# Reading a minibinder's interface with FliS

The target was the flagellar protein FliS from Pseudomonadota.

Target sequence: MSSSTTYRTSMFDGPAAMDWLAPGWRALRLYGKRARQAIEAGDGPTKIDMIMRAQTLLGTMSGIAQSGEEAQLGAALQTIYTALMFCLLRANAQNNAAALEDYDRALAQLDRDMRSNLPTQDAA

Starting binder sequence: SEKDKKKSKKIVKKAIKKVEKVAKEDPDNFPKDVLKIVLDVRDEYPPLTFESLQELLAFLNKAFAKHKAKKAAKRQ

The two are predicted to dock like this:
């Protein structure tokens, strides 16, 4: 009988620890997509709601990055989260759907980079 | 609406209490558990008011600062 306790994750203990951050990145993408849809529909209240939720979640994720023991990883995440915050600010101020496309593309890249952590082998 | 404002404040108050409990009872998992709490606030309830989200964000900033300070003190 498999033990359910073996699937418990540890905090910031190597590559597997990054898997618990992915739900946050997915929620950030969801908020961005909903904000973009709201801009395209002329739905200002929904746009503001989704951007505020994204900003609150980014604040949480920045706090997590600053709390980690891996300073280089924390700094890299902070750089990415800062860029995402600027995308949200531009999208809100200018009703700029393209800024939210940049935002989503950056989050997709972050997710790929964090899951694809294998060393390079013979250019294969 | 006034109904939505009441719900929004109740949701944030519950989230704050959960974060405080994690900080006391399981600080080593604080970042992971706080992320889950924040995600749960979004997924299960009607839209939060601007005021409630600002309150939650201000609380979280202080909570993470306290966690970081505690962690630094333990290393010394």
């Amino acid at each position: 009988m498999s033990s359910s306790t073996t699937y418990r994750t540890s905090m910031f203990d190597g590559p597997a620890a990054m898997d618990w951050l992915a739900p946050g990145w997915r929620a950030l993408r969801l908020y961005g997509k909903r904000a973009r849809q709201a801009i395209e529909a002329g739905d200002g209240p929904t746009k503001i709601d989704m951007i505020m939720r994204a900003q609150t979640l980014l604040g949480t994720m920045s706090g997590i990055a600053q709390s980690g023991e891996e300073a280089q990883l924390g700094a890299a995440l902070q750089t990415i989260y800062t860029a995402l915050m600027f995308c949200l600010l531009r999208a809100n101020a200018q009703n700029n759907a393209a800024a939210l496309e940049d935002y989503d593309r950056a989050l997709a890249q972050l997710d790929r980079d964090m899951r694809s952590n294998l060393p390079t082998q013979d250019a294969a | 609406s006034e109904k939505d404002k009441k719900k929004s404040k109740k949701i944030v108050k519950k989230a704050i209490k959960k974060v405080e409990k994690v900080a006391k009872e399981d600080p080593d998992n604080f970042p992971k558990d706080v992320l889950k709490i924040v995600l749960d606030v979004r997924d299960e309830y009607p839209p939060l008011t601007f005021e409630s989200l600002q309150e939650l964000l201000a609380f979280l900033n202080k909570a993470f600062a306290k966690h970081k300070a505690k962690k630094a003190a333990k290393r010394q």

All structures and binding outcomes here are predictions, with no experimental measurements behind them.

## Candidate 1

The binder received glycine in place of Leu39 (helix 2) and proline in place of Arg75 (helix 3). Leu39 had rested against the target's Pro23, Gly24 and Leu57, while Arg75 had formed a salt bridge with its Glu69.

The candidate greatly underperformed the starting baseline in silico. No reliable complex emerged, perhaps because both mutations removed contacts and both can destabilize helices.

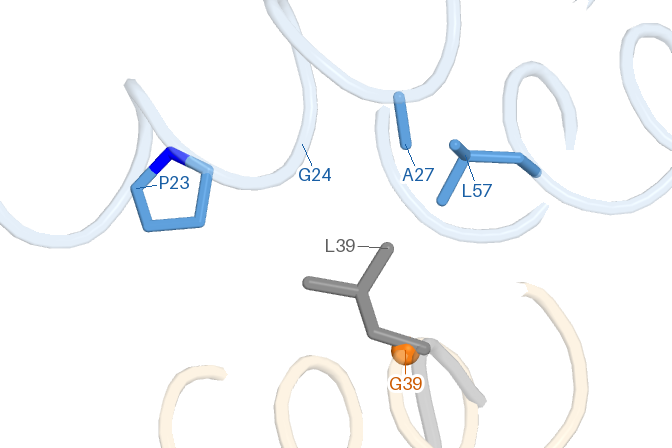
Glycine (orange) in place of Leu39 (gray), overlaid on the baseline pose beside target Pro23, Gly24 and Leu57 (blue). These views use one predicted model apiece and draw its polar contacts as dashes; only those that persist from model to model count as bonds in the text.

## Candidate 2

Helix 3 took valine in place of Leu60 and isoleucine in place of Phe64. Leu60 had grazed target Thr60; Phe64 had covered target Thr60, Gly63 and Ile64.

The calculation strongly disfavored the pair and left the binder's placement uncertain. Smaller, beta-branched side chains may have covered this surface poorly.

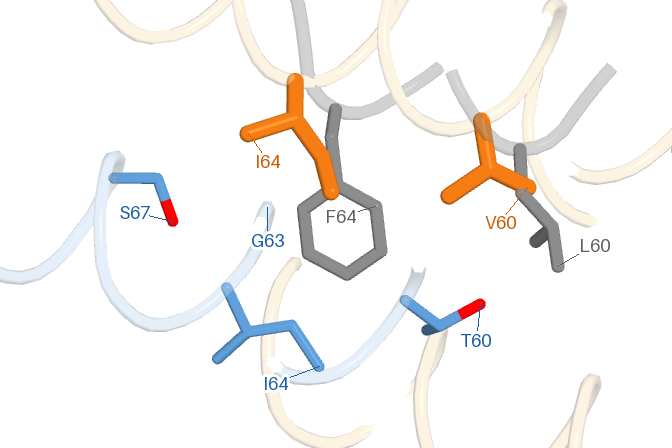
Valine and isoleucine in place of Leu60 and Phe64, near target Thr60, Gly63 and Ile64.

## Candidate 3

This candidate carried tyrosine in place of Asn29, a loop residue without steady target contact, and threonine in place of Lys68, which had brushed target Gln66.

It was a poorer predicted binder, with no dependable pose. The sparse original contacts did not explain why.

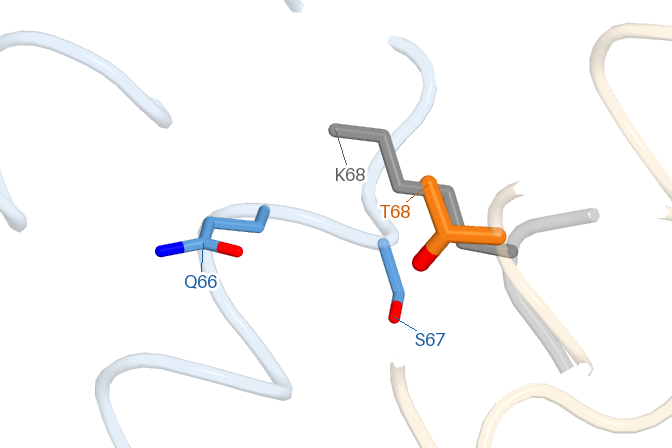
Threonine in place of Lys68, overlaid on the baseline pose beside target Gln66 and Ser67.

## Candidate 4

Helix 2 received histidine in place of Pro31 and lysine in place of Arg42. Pro31 had contacted target Met11 and Ile64, and Arg42 had leaned on target Tyr31.

The candidate far outperformed the baseline in silico and replaced it. His31 kept proline's contacts, added target Trp20 and hydrogen-bonded to target Ser67, while Lys42 only skimmed target Arg53. Binder Leu57 and Leu60 gained packing against target Gly59 and Thr60, respectively, and binder Lys71 lost its hydrogen bond to Ser67's backbone. Histidine's ability to both pack and hydrogen-bond plausibly helped, although neither mutation was tested alone.

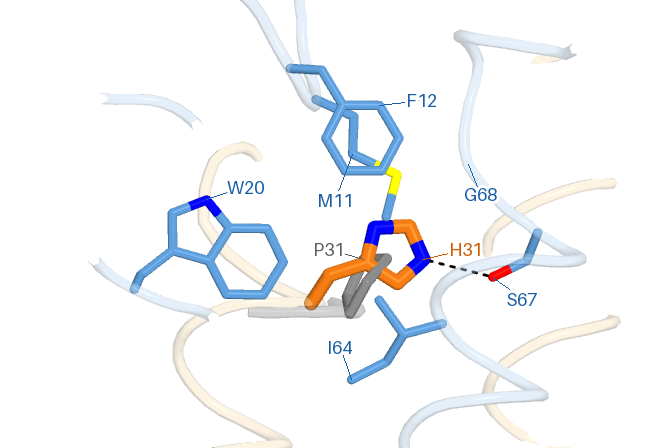
Histidine in place of Pro31, near target Met11, Trp20, Ile64 and Ser67.

## Candidate 5

Next came isoleucine in place of Phe64, which had lain against target Gly63 and Ile64, and leucine in place of Lys71, a salt-bridge partner of target Glu69.

These mutations were predicted to impair binding severely, and no trustworthy pose remained. As in candidate 2, isoleucine may have been a poor substitute for a flat ring over glycine.

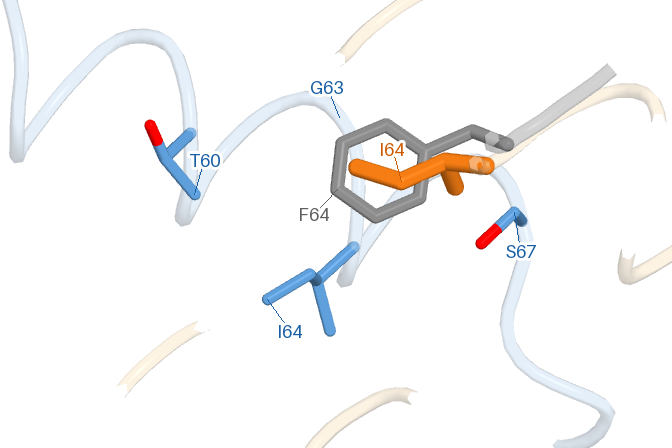
Isoleucine in place of Phe64, near target Thr60, Gly63 and Ile64.

## Candidate 6

Glutamine in place of Val34 accompanied tryptophan in place of Asp43. Val34 had lightly touched target Thr60; Asp43, in a loop, had no steady target partner.

Predicted binding was much poorer, with the docking unresolved. Polar glutamine might have disturbed the binder's own packing, but the contacts offered little explanation.

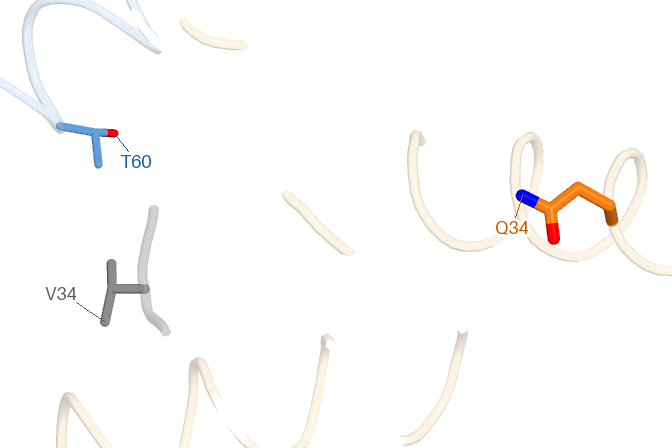
Glutamine in place of Val34, overlaid on the baseline pose beside target Thr60.

## Candidate 7

The binder took glycine in place of Leu48, a loop residue grazing target Met52 and Arg53, and methionine in place of Lys71, which had paired with target Glu69.

Strongly favored by the calculation, this became the baseline. Gly48 brushed target Asp49, and Met71 made no lasting target contact. Binder Tyr45 gained a backbone hydrogen bond to target Arg53, while binder Val38 and Leu53 lost packing against target Thr60 and Met52, respectively. Glycine may have let the loop settle around Arg53, though its contribution was not isolated.

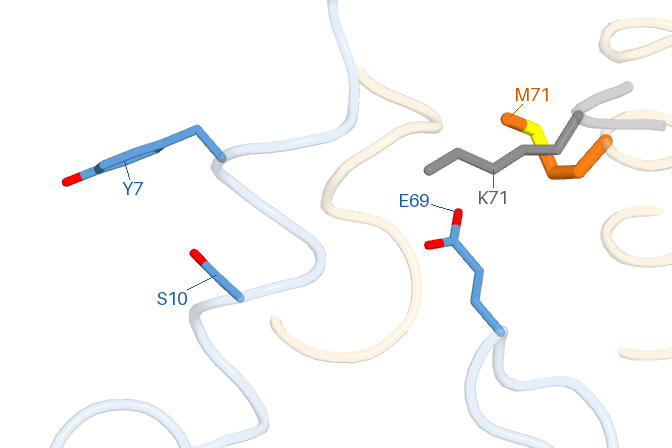
Methionine in place of Lys71, near target Tyr7, Ser10 and Glu69.

## Candidate 8

The mutations were tryptophan in place of Asp28, a loop residue lacking steady target contact, and asparagine in place of Val38, which had skimmed target Leu57 and Thr60.

Together they underperformed badly in silico, yielding no credible complex. Asparagine may have been too polar for valine's surroundings.

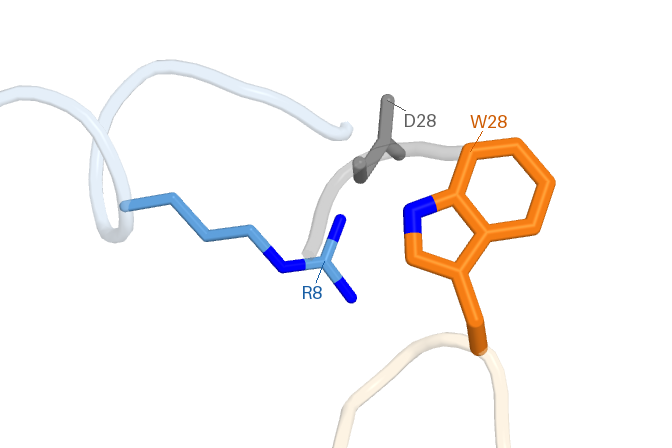
Tryptophan in place of Asp28, overlaid on the baseline pose beside target Arg8.

## Candidate 9

Helix 2 carried phenylalanine in place of Leu35 and threonine in place of Val38. Leu35 had nestled among target Trp20, Leu21, Met61 and Ile64; Val38 had only grazed the target.

This was a far poorer predicted binder, without a settled pose. Phenylalanine may have crowded the hydrophobic pocket, or polarity at position 38 may again have been costly.

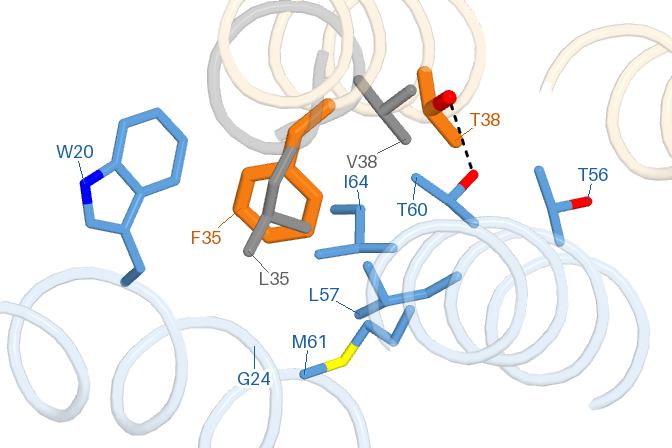
Phenylalanine and threonine in place of Leu35 and Val38, near target Trp20, Thr60, Met61 and Ile64.

## Candidate 10

Valine in place of Lys32 came with glutamine in place of Leu39. Lys32 had lain along target Trp20, and Leu39 against target Pro23, Gly24 and Leu57.

The calculation heavily disfavored the candidate and could not place it reliably. With candidate 1, this suggested that position 39 needed nonpolar bulk, although both carried second mutations.

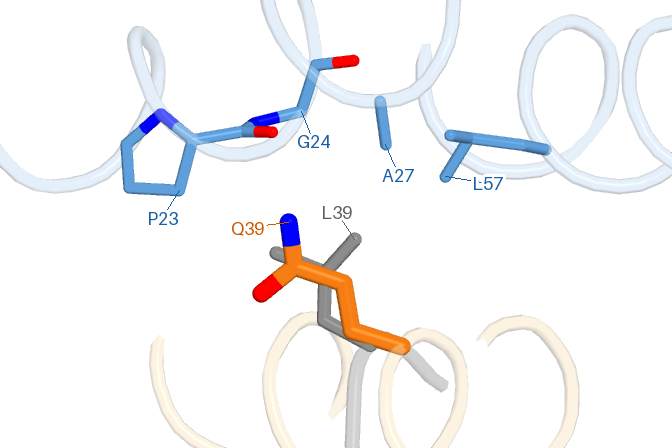
Glutamine in place of Leu39, overlaid on the baseline pose beside target Pro23, Gly24 and Leu57.

## Candidate 11

This candidate had serine in place of Pro46, whose loop backbone had hydrogen-bonded to target Arg53, and proline in place of Arg75, the partner of target Glu69.

It was predicted to impair binding sharply. Ser46 kept the backbone bond, but the salt bridge vanished. Binder Lys42 gained packing against target Tyr31 while losing backbone bonds to it and Arg53. Those polar losses, or proline distorting helix 3, could have been responsible.

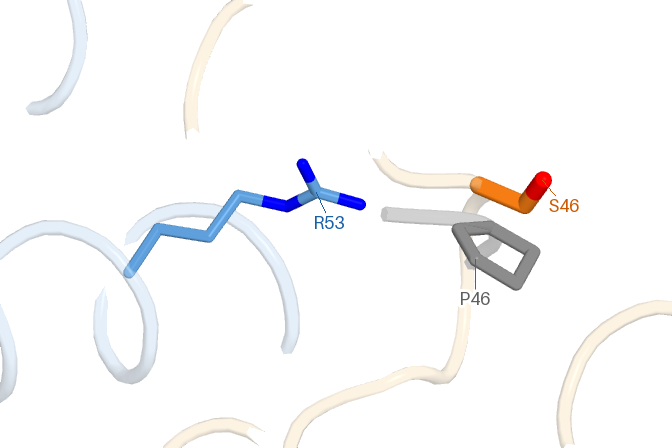
Serine in place of Pro46, near target Arg53.

## Candidate 12

Helix 3 received histidine in place of Leu57, which had covered target Thr56 and Gly59, and isoleucine in place of Arg75, which had bridged to target Glu69.

In silico, the pair underperformed by a wide margin, leaving no convincing pose. Histidine may have fitted poorly, and isoleucine could not pair with a charge.

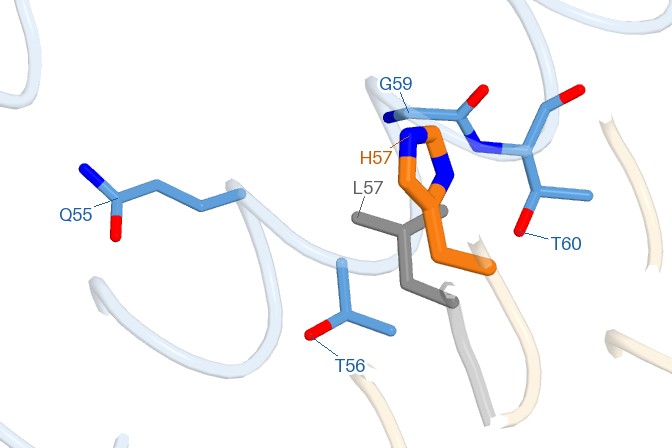
Histidine in place of binder Leu57, near target Thr56 and Gly59.

## Candidate 13

Lysine in place of binder Leu57 joined leucine in place of Phe64. Between them, the original residues had covered target Thr56, Gly59, Thr60, Gly63 and Ile64.

The result was a much poorer predicted binder of uncertain placement. Burying a charge, losing the aromatic ring, or both probably hurt.

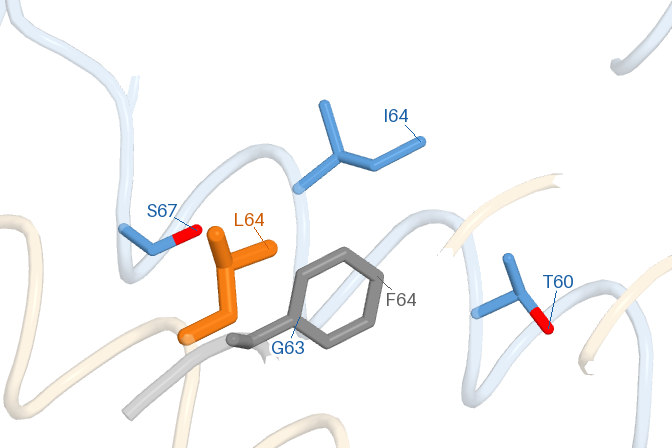
Leucine in place of Phe64, overlaid on the baseline pose beside target Thr60, Gly63 and Ile64.

## Candidate 14

The binder took tyrosine in place of His31 and glutamine in place of Pro46. His31 had contacted target Trp20 and Ile64 and hydrogen-bonded to Ser67; Pro46's backbone had bonded to target Arg53.

The calculation strongly disfavored this combination. The new tyrosine touched Ile64 and Ser67 and bonded to Ser67's backbone, but lost Trp20. Gln46 lost the Arg53 bond. These losses apparently outweighed packing gained by binder Lys42 and Leu53.

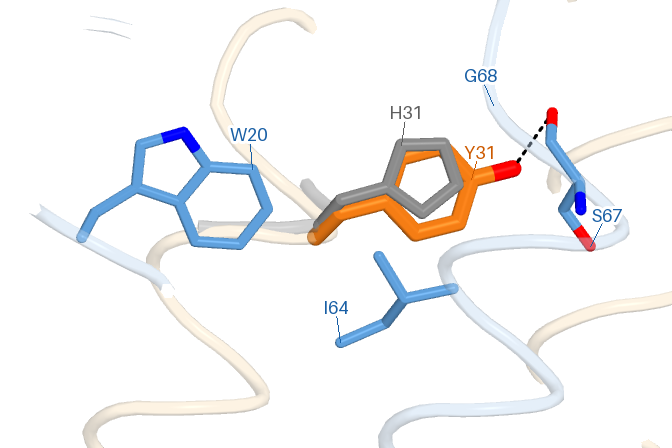
Tyrosine in place of His31, near target Trp20, Ile64 and Ser67.

## Candidate 15

Histidine in place of Val34 was paired with glutamine in place of Leu53. Val34 had brushed target Thr60, and Leu53 had rested on target Thr56.

The mutations were predicted to impair binding greatly, and no clear arrangement emerged. Both introduced polarity where hydrophobic packing may have mattered.

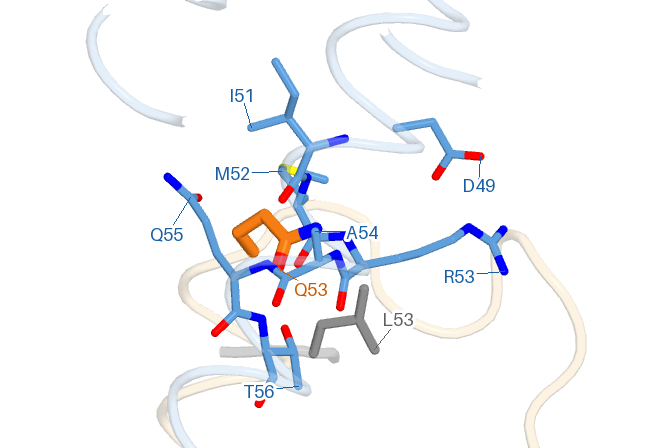
Glutamine in place of Leu53, overlaid on the baseline pose beside target Met52, Arg53 and Thr56.

## Candidate 16

This candidate carried serine in place of Lys42 and leucine in place of Lys68. Lys42 had touched target Ala27, its backbone bonding to target Tyr31 and Arg53; Lys68 had contacted target Ser67.

It underperformed the baseline in silico. Ser42 kept the Arg53 bond and both touched and hydrogen-bonded to Tyr31, while Leu68 stayed against Ser67. Binder Val38 regained packing against target Thr60, but losing the Ala27 contact, and binder Leu35's contact with target Leu21, may have cost more.

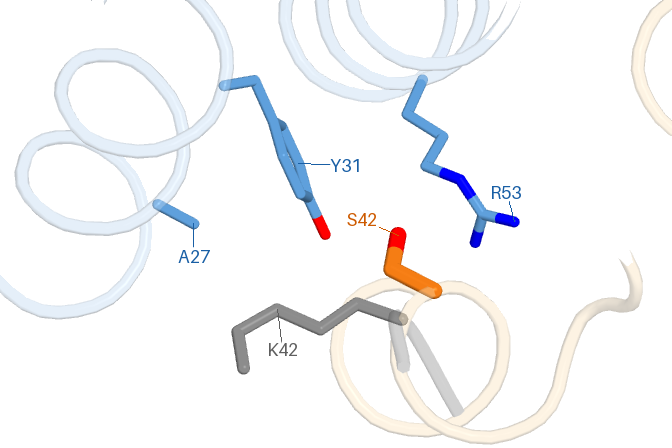
Serine in place of Lys42, near target Ala27, Tyr31 and Arg53.

## What FliS wants from a binder

Candidate 7 was the best predicted binder, far ahead of the start, carrying His31, Lys42, Gly48 and Met71.

Final sequence: SEKDKKKSKKIVKKAIKKVEKVAKEDPDNFHKDVLKIVLDVKDEYPPGTFESLQELLAFLNKAFAKHKAKMAAKRQ

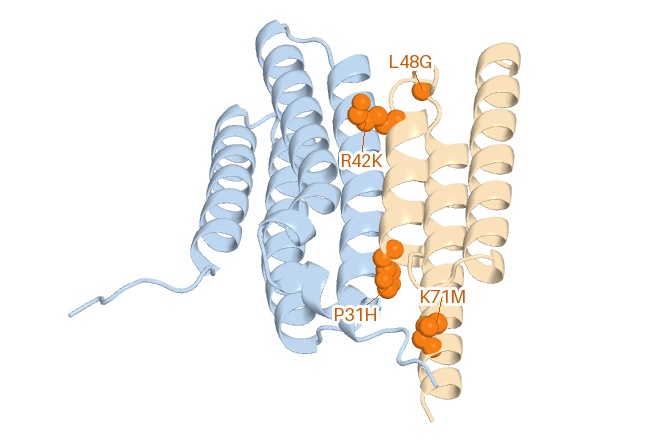
The final complex, with FliS pale blue, the binder pale orange and side chains differing from the start as orange spheres.

The predictions favored a hydrophobic binder face: Leu35 and Leu39 against the target patches around Trp20 and Pro23, with Phe50, Leu53, Leu57, Leu60 and aromatic Phe64 along the target helix from Met52 to Ile64. Around that face, they favored histidine at binder position 31 reaching target Trp20 and Ser67, a loop offering backbone hydrogen bonds to target Arg53, and Arg75 pairing with target Glu69.

Because mutations came in pairs, individual preferences remained inferences. The calculations disfavored candidates that put polar residues into the hydrophobic face, enlarged Leu35, traded Phe64 for an aliphatic residue, or introduced glycine or proline into the contacting helices.